User: The target is phosphohistidine phosphatase from Pseudovibrio.

Target sequence: MVRLMLLRHAKSDWSNINLRDHDRPLNSRGWHAGELVGKHIAANAIFPQLVLCSTALRTRQTLGCILPHMNSEMRIQILRDLYDQSEGDYVDILTALGGSHTTVMIIGHNNAIQDTAIELAGSGDPELLAQMETKYPTGALAMIDFDAPRWSQILPKQGRLTAFYRPRHLEVVSS

Starting minibinder: MSAEEDEDGNMTIIFPSADDGDDEDVVEIRAEQLVRIMAPPNEDDEESPKRAAKILRLVRENRR

Predicted starting complex, target first:
């Protein structure tokens, strides 16, 4: 069994028009939301062994909000290919790099994050699926489980969406 | 040349585990990696490293 965490970066700052998009930082609400997400992950004992994070500053800063709450060793790969998005790229990267790590987190951008979740999640609570498919806000985190021994063996629609967390709603979705 | 970061900004980082203990070497390594992860390119965002170090200390002190 392998578990995917799909995290869209927290809210970023649009006020500095001289910055390249790649270099836009989190805004103050984004920093706060990132902290809440990190606390929530830790409170639920969800510790990824591998983190795949876009090179964009806002995704790296979102990761920075989460890491202080984590107590396990993590391998972190900061990857330009997660910033240079095209359809299906996140799944290709996940299957190539995930190996046999039990839990992998991807921190990235829409629409690639949402597209990945839609491609992989074929079952779960219908209300959670509908919420995830309708809107994937900044700071949102999807949890998807696969009945596979390694990432190279996952297939589209074989994932089960077990949770969809939004910073505004810090409650764990009950069964 | 940094062997860990390439021209496209790709990096591989090992973020070490935090034990129950208060091993100061581990705290320093975690803070250093956190600064590397969050630092803007050639930007004087002095608040990010300070916030990261403060958060690590608070989490360590409040564990359990």
């Amino acid at each position: 069994m392998v578990r995917l965490m799909l995290l869209r970066h927290a809210k970023s700052d649009w006020s500095n028009i001289n910055l390249r998009d790649h270099d836009r930082p989190l805004n103050s609400r984004g920093w706060h939301a990132g902290e809440l997400v990190g606390k929530h992950i830790a409170a639920n004992a969800i510790f990824p062994q591998l983190v795949l994070c876009s090179t964009a500053l806002r995704t790296r800063q979102t990761l920075g909000c989460i890491l202080p709450h984590m107590n396990s060793e993590m391998r972190i790969q900061i990857l330009r290919d997660l910033y240079d998005q095209s359809e299906g790229d996140y799944v290709d990267i996940l299957t190539a790099l995930g190996g046999s790590h039990t839990t992998v987190m991807i921190i990235g951008h829409n629409n690639a994050i949402q597209d990945t979740a839609i491609e992989l999640a074929g079952s779960g609570d219908p209300e959670l699926l509908a919420q995830m498919e309708t809107k994937y806000p900044t700071g949102a985190l999807a949890m998807i489980d696969f009945d596979a021994p390694r990432w190279s063996q996952i297939l589209p629609k074989q994932g089960r969406l077990t949770a969809f967390y939004r910073p505004r709603h810090l409650e764990v979705v009950s069964s | 040349m940094s062997a860990e970061e390439d021209e496209d900004g790709n990096m591989t980082i090992i973020f070490p585990s935090a034990d129950d203990g208060d091993d100061e070497d581990v705290v320093e390594i975690r803070a250093e990696q956190l600064v590397r992860i969050m630092a803007p390119p050639n930007e004087d965002d002095e608040e990010s490293p300070k916030r990261a170090a403060k958060i690590l200390r608070l989490v360590r002190e409040n564990r359990r």

Expert: All structures here, and every verdict on whether binding rises, falls or holds, are computed rather than measured.

User: Would you expect T12D to loosen this binder's hold on the target?

Expert: No, the predicted hold is about the same. Thr12, on the binder's first strand, rests against the target's Arg75, and aspartate turns this into a salt bridge. The charges match, but desolvating them may cancel the gain. The starting design stays.

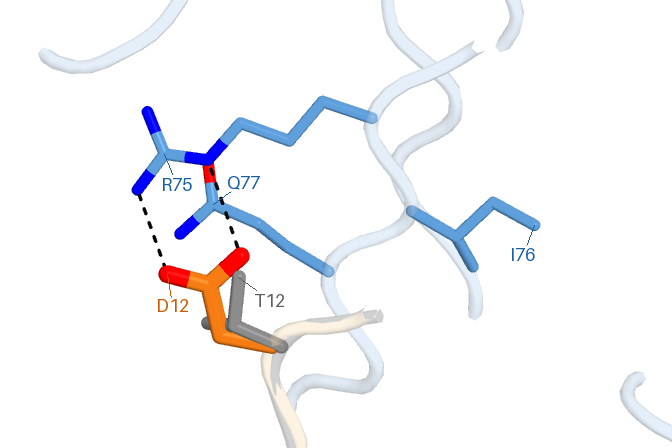
T12D beside the target's Arg75, with the old side chain gray, the new one orange and target residues blue. Dashes in these pictures mark polar contacts in a single prediction; the text counts only contacts that most of the models share.

User: Does S17N weaken or strengthen the grip?

Expert: Neither, the modelled grip is essentially unchanged. Asparagine lies against the target's Ser72 and Glu73 just as serine does in this binder loop. It is not kept.

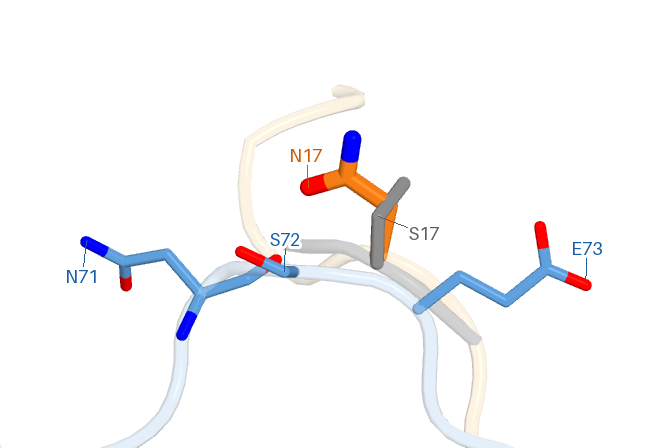
S17N near the target's Asn71, Ser72 and Glu73.

User: Is binding enhanced by the R36Q/I37W/D45E/R51W variant?

Expert: No, predicted binding is greatly diminished, with no reliable placement of the binder. Before the change, Ile37 in its first helix sits against the target's Arg60 and Leu63, and Arg51 against the target's Trp31. Tryptophan may be too bulky at either site, but no single replacement can be blamed.

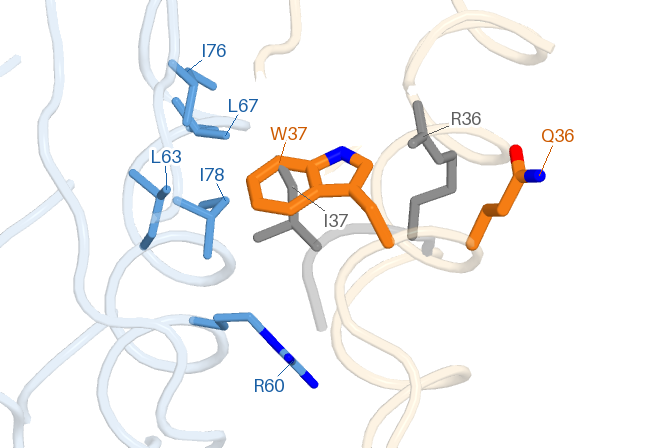
I37W and R36Q with the target's Arg60, Leu63 and Leu67.

User: Is binding impaired by A39Q/P40L/D45L/V59R?

Expert: No, it is predicted to be preserved. Binder position 39 loses its backbone hydrogen bond to the target's Arg60, and position 40 leaves the target's Leu57, suggesting that these loop contacts are dispensable. Leu45 finds no lasting partner, while Arg59, like valine, touches the target's Pro68 and His69. The starting design remains.

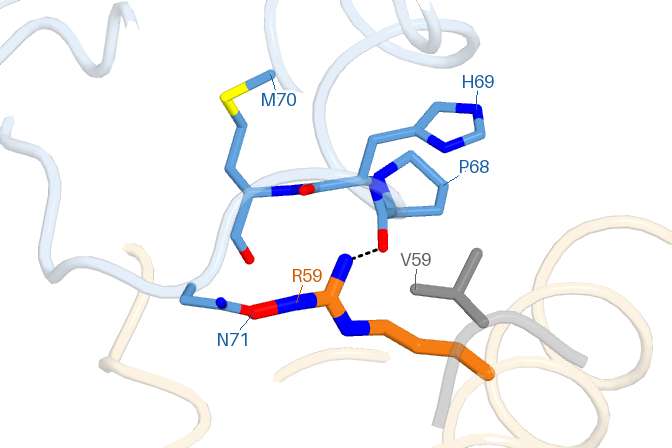
V59R beside the target's Pro68 and His69.

User: Is binding preserved, improved or reduced following D8A?

Expert: Preserved, in the prediction. Alanine in this binder loop touches the target's Arg80 as aspartate does, so the negative charge seems to add little. It is not adopted.

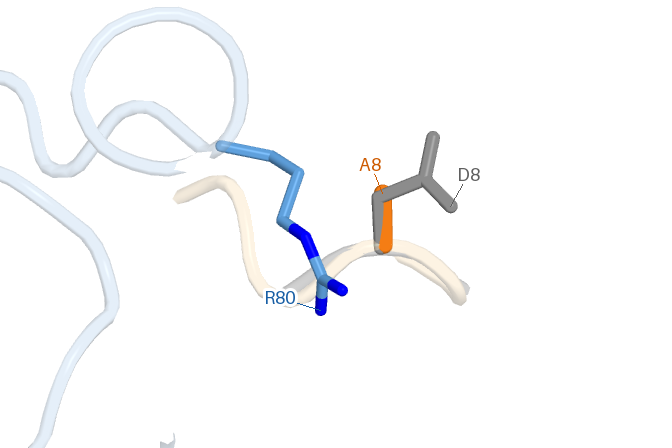
D8A next to the target's Arg80.

User: Would you expect R51Q to loosen the hold?

Expert: No, it is predicted to tighten it. Both side chains, on the binder's second helix, lie against the target's Trp31. The shorter, neutral glutamine may let the helix settle differently: the binder's Ile55 now reaches the target's Cys65, Leu58 meets Pro68 in place of Leu56, and Asp45 meets Pro25. This becomes the best design so far.

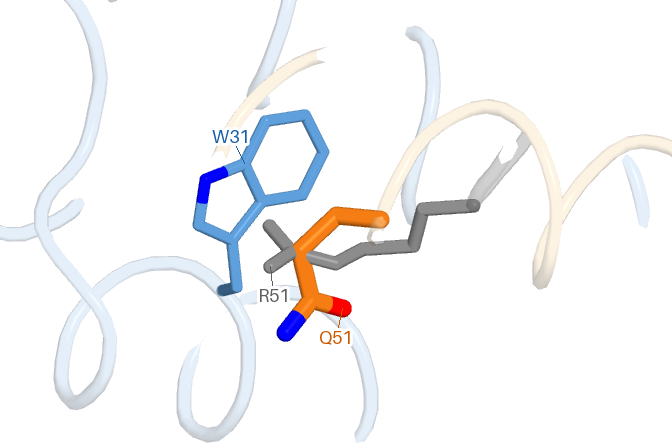
R51Q at the target's Trp31, with the old binder laid onto the new pose.

User: Does M11Q weaken or strengthen that design's grip?

Expert: Neither, the computed grip barely moves. Glutamine keeps methionine's packing against the target's Ile78, along with the backbone hydrogen bonding that joins the binder's strand to the target's there. It is not carried forward.

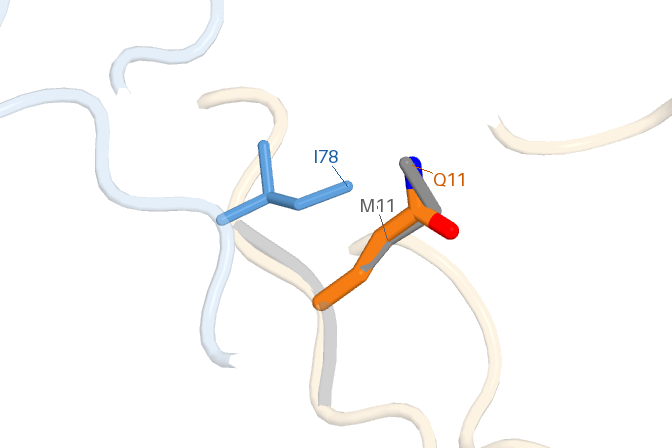
M11Q against the target's Ile78.

User: Is binding enhanced by P16A/D19F/L34M/A39V?

Expert: No, it is diminished in the prediction. Position 34 in the binder's first helix shifts from the target's Gly64 and Leu67 to Leu67 and Pro68, and the binder's Leu58 and Asn62 lose Pro68. The three loop positions have little contact before or after. The second helix may be displaced, though the cause isn't isolated.

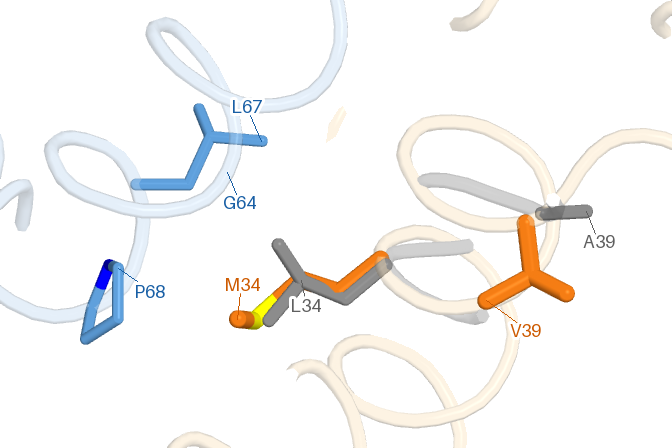
L34M and A39V with the target's Gly64, Leu67 and Pro68.

User: Is binding impaired by I13L/S17D/P40Y/E47R?

Expert: Yes, severely, by the prediction. The binder's Asp17 loses serine's hydrogen bond to the backbone of the target's Asn71 and puts a negative charge beside Glu73, which may repel it. Leu13 keeps the strand pairing, Tyr40 gains a backbone hydrogen bond to the target's Arg60, and Arg47 only grazes the target. Contacts with the target's Asp23 and Pro25 also vanish, so the damage may be shared.

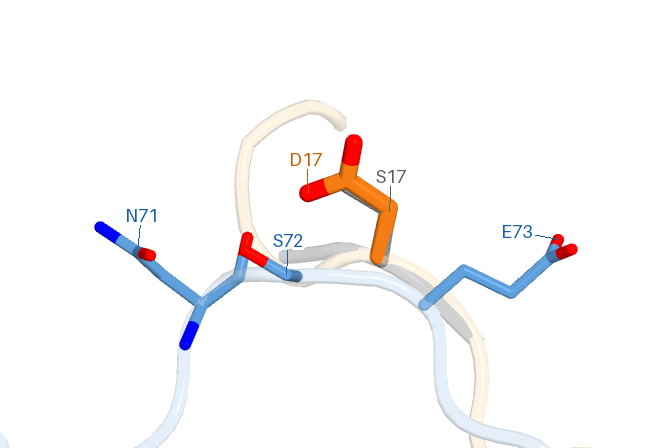
S17D near the target's Asn71, Ser72 and Glu73.

User: Is binding preserved, improved or reduced following D45E?

Expert: Reduced, as modelled. Asp45 in the binder's loop rests on the target's Pro25, whereas glutamate finds no stable contact. The binder's Ser48 also loses its hydrogen bond to the target's Gln61, and Ile55 leaves Trp31 and Cys65. With the charge unchanged, the extra length presumably unsettles the loop and the helix after it.

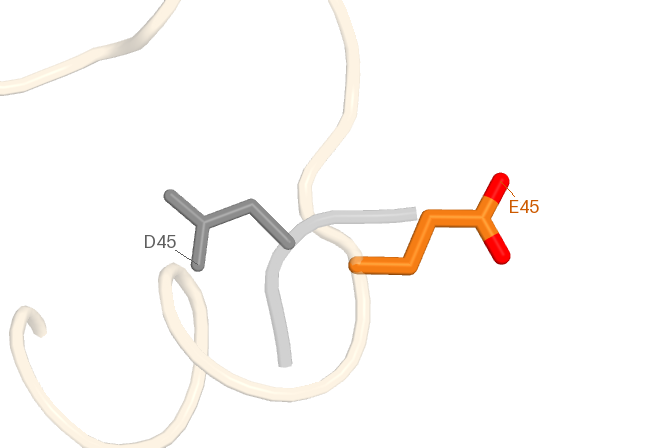
D45E, with the old binder laid onto the new pose and no target residue close enough to draw.

User: Would you expect I13T/F15K/L34I/R36K to loosen the hold?

Expert: Yes, the predicted hold loosens sharply. The binder's Phe15 nestles among the target's Leu67, Met74 and Ile76. Lysine gives up Leu67 and Ile76 and hydrogen-bonds to the backbone of Met70 and Ser72. Thr13 keeps the strand pairing, Ile34 trades the target's Gly64 for Pro68, and position 36 stays marginal. Losing the ring from a hydrophobic patch is a plausible cause, though not tested alone.

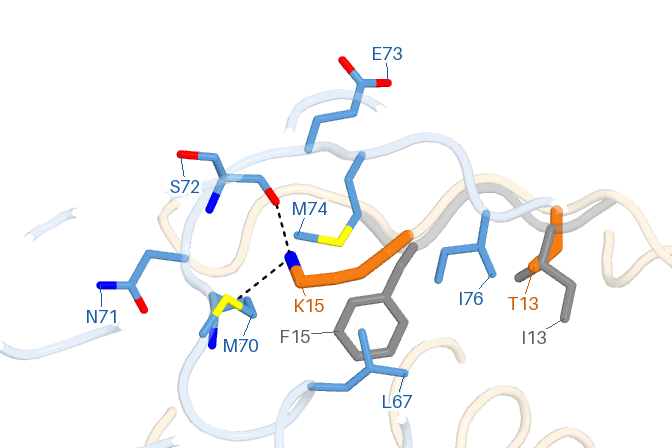
F15K and I13T with the target's Leu67, Met70, Ser72, Met74 and Ile76.

User: Does S17A/M38L/I55L/L58K weaken or strengthen the grip?

Expert: It strengthens the predicted grip. The binder's Lys58 still touches the target's Pro68 and adds a salt bridge to Glu35, a good use of a long chain with a charged tip. Leu55 covers the target's Gly64, Cys65 and Pro68, leaving Trp31. Leu38 keeps only Gln61, and Ala17 rests on Ser72 and Glu73 without serine's hydrogen bond. Elsewhere, the binder's Asn42 gains the target's Leu19 and Asp23. The credit belongs to the set, which joins R51Q in the best design so far.

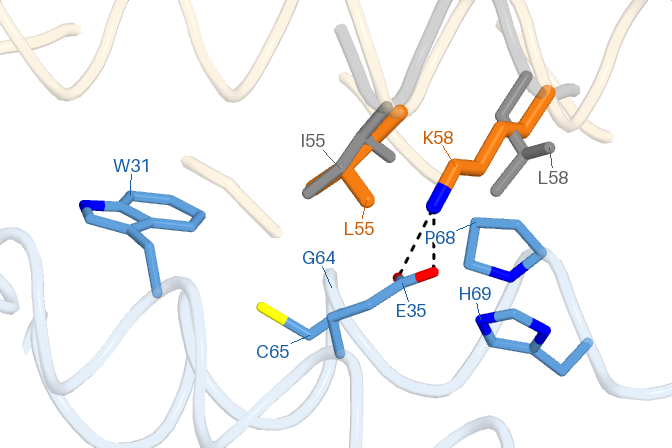
I55L and L58K with the target's Glu35, Gly64, Cys65 and Pro68.

User: Is binding enhanced by M11Q on this background?

Expert: No, predicted binding is greatly diminished, although the same replacement is neutral earlier. The contacts with the target's Ile78 persist, while the binder's Asn42 loses the target's Leu19 and Asp23. The local contacts don't explain the drop, and tolerance for glutamine appears to depend on the rest of the binder.

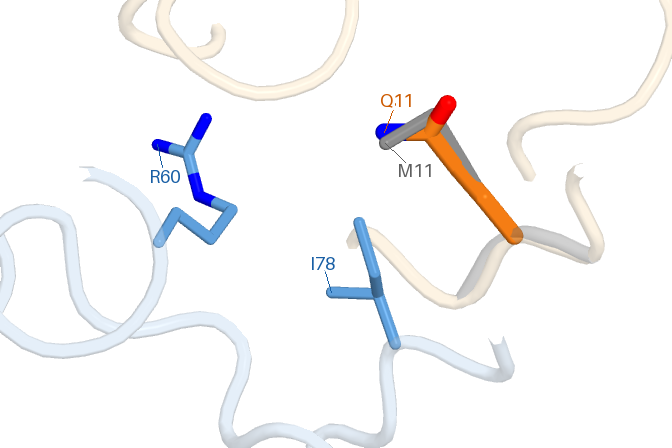
M11Q with the target's Arg60 and Ile78.

User: Is binding impaired by L55Y?

Expert: Yes, the prediction has it badly impaired. Tyrosine hydrogen-bonds to the target's Glu35 and keeps Pro68, but abandons Gly64 and Cys65. The binder's Asn42 and Asp45 lose their contacts too. The ring is probably too large to sit close to the target's helix, as leucine and isoleucine do.

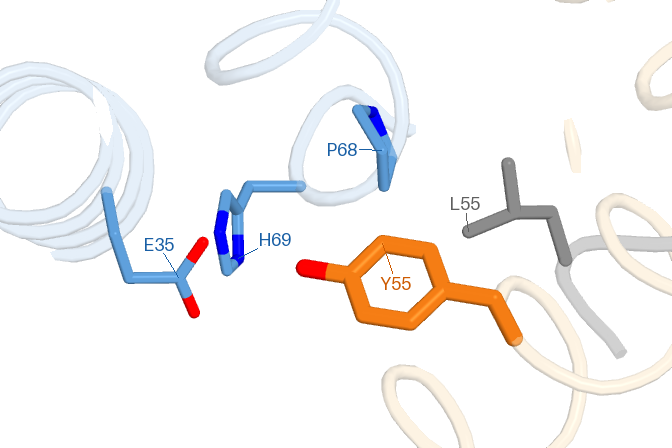
L55Y with the target's Glu35 and Pro68, the old binder laid onto the new pose.

User: Is binding preserved, improved or reduced following A17S/L38M/Q51H/K58L?

Expert: Predicted binding is reduced. Three of these restore starting residues: the binder's Ser17 regains the target's Asn71, Met38 returns to Trp31 and Gly64, and Leu58 keeps Pro68 without the salt bridge. The binder's Lys54 takes over Glu35, and His51 touches Trp31 as glutamine does. The binder's Arg36 loses a backbone hydrogen bond to the target's Arg60, but the contacts identify no clear cause.

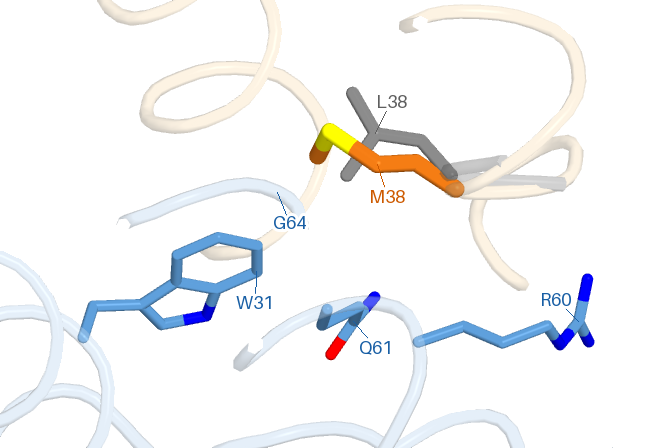
L38M with the target's Trp31, Gln61 and Gly64.

User: Would you expect M1Q/F15W/K58L/N62L to loosen the hold?

Expert: No, the modelled hold is much the same. The binder's Trp15 still covers the target's Leu67 and Met74, trading Ile76 for hydrogen bonds to the backbone of Leu67 and Met70. Lys54 again picks up the target's Glu35, perhaps compensating for Leu58. Leu62 swaps a hydrogen bond to the target's Pro68 for packing on His69, and position 1 stays uninvolved. None is kept.

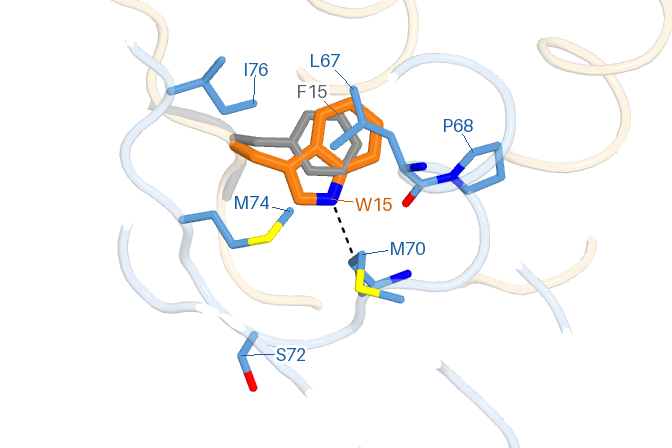
F15W among the target's Leu67, Met70 and Met74.

User: Does Q51E/K58A/V59F/N62R weaken or strengthen the grip?

Expert: It weakens it, as computed. The binder's Ala58 is too short to reach the target's Glu35 or Pro68, and no substitute salt bridge appears. Glu51, Phe59 and Arg62 keep their predecessors' contacts, while Asn42 loses its partners and Leu55 leaves the target's Gly64. Shortening position 58 may be responsible, but it isn't isolated.

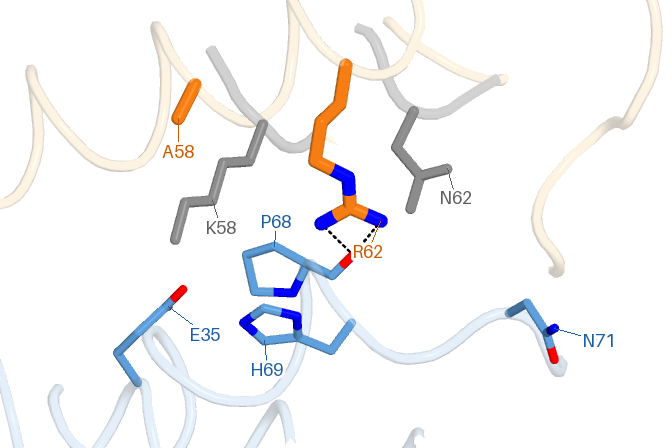
K58A and N62R with the target's Glu35, Pro68 and His69.

User: Is binding enhanced by M11L?

Expert: No, predicted binding is essentially unaltered. Leucine, hydrophobic like methionine, keeps the packing and strand pairing with the target's Ile78. A new salt bridge from the binder's Glu5 to the target's Arg60 brings no clear benefit, so Met11 stays.

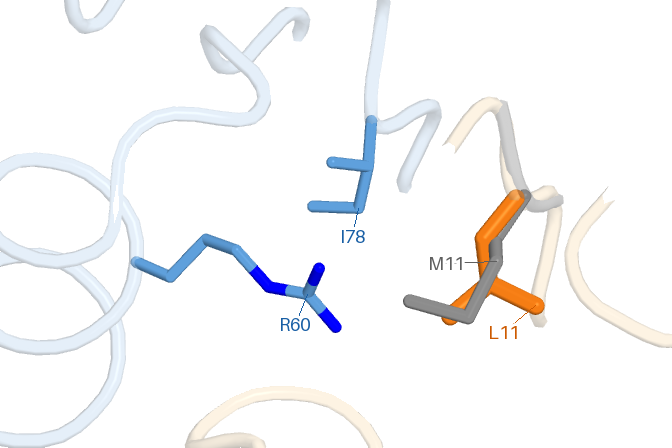
M11L with the target's Arg60 and Ile78.

User: Which design is best overall, and what does this target want?

Expert: The best carries S17A/M38L/R51Q/I55L/L58K. It is predicted to bind far better than the starting design, with a confidently modelled interface.

Its sequence: MSAEEDEDGNMTIIFPAADDGDDEDVVEIRAEQLVRILAPPNEDDEESPKQAAKLLRKVRENRR

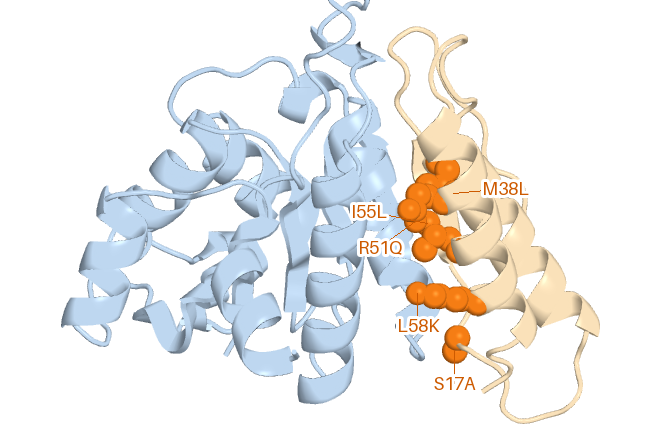
The final complex, with the target pale blue, the binder pale orange and side chains that differ from the start as orange spheres.

The predictions favor a binder strand whose positions 11, 13 and 15 pair with the backbone of the target's Ile78, Ile76 and Met74. Methionine or leucine is safest at 11, and an aromatic ring appears to suit 15, beside the target's Leu67 and Met74.

Along the target's helix from Arg60 to Pro68, they favor medium-sized aliphatic side chains at binder positions 34, 37, 38 and 55. The clearest single gain comes from glutamine in place of arginine at 51, against the target's Trp31. Lysine at 58 pairs with the target's Glu35, though Lys54 may stand in, and aspartate at 45 sits on the target's Pro25.

They disfavor tyrosine at 55, glutamate at 45 and, in the best design, glutamine at 11. Lysine at 15, aspartate at 17, tryptophan at 37 or 51 and alanine at 58 are suspect, but only from combined replacements. An added salt bridge or hydrogen bond does not by itself improve predicted binding, so close packing deserves priority.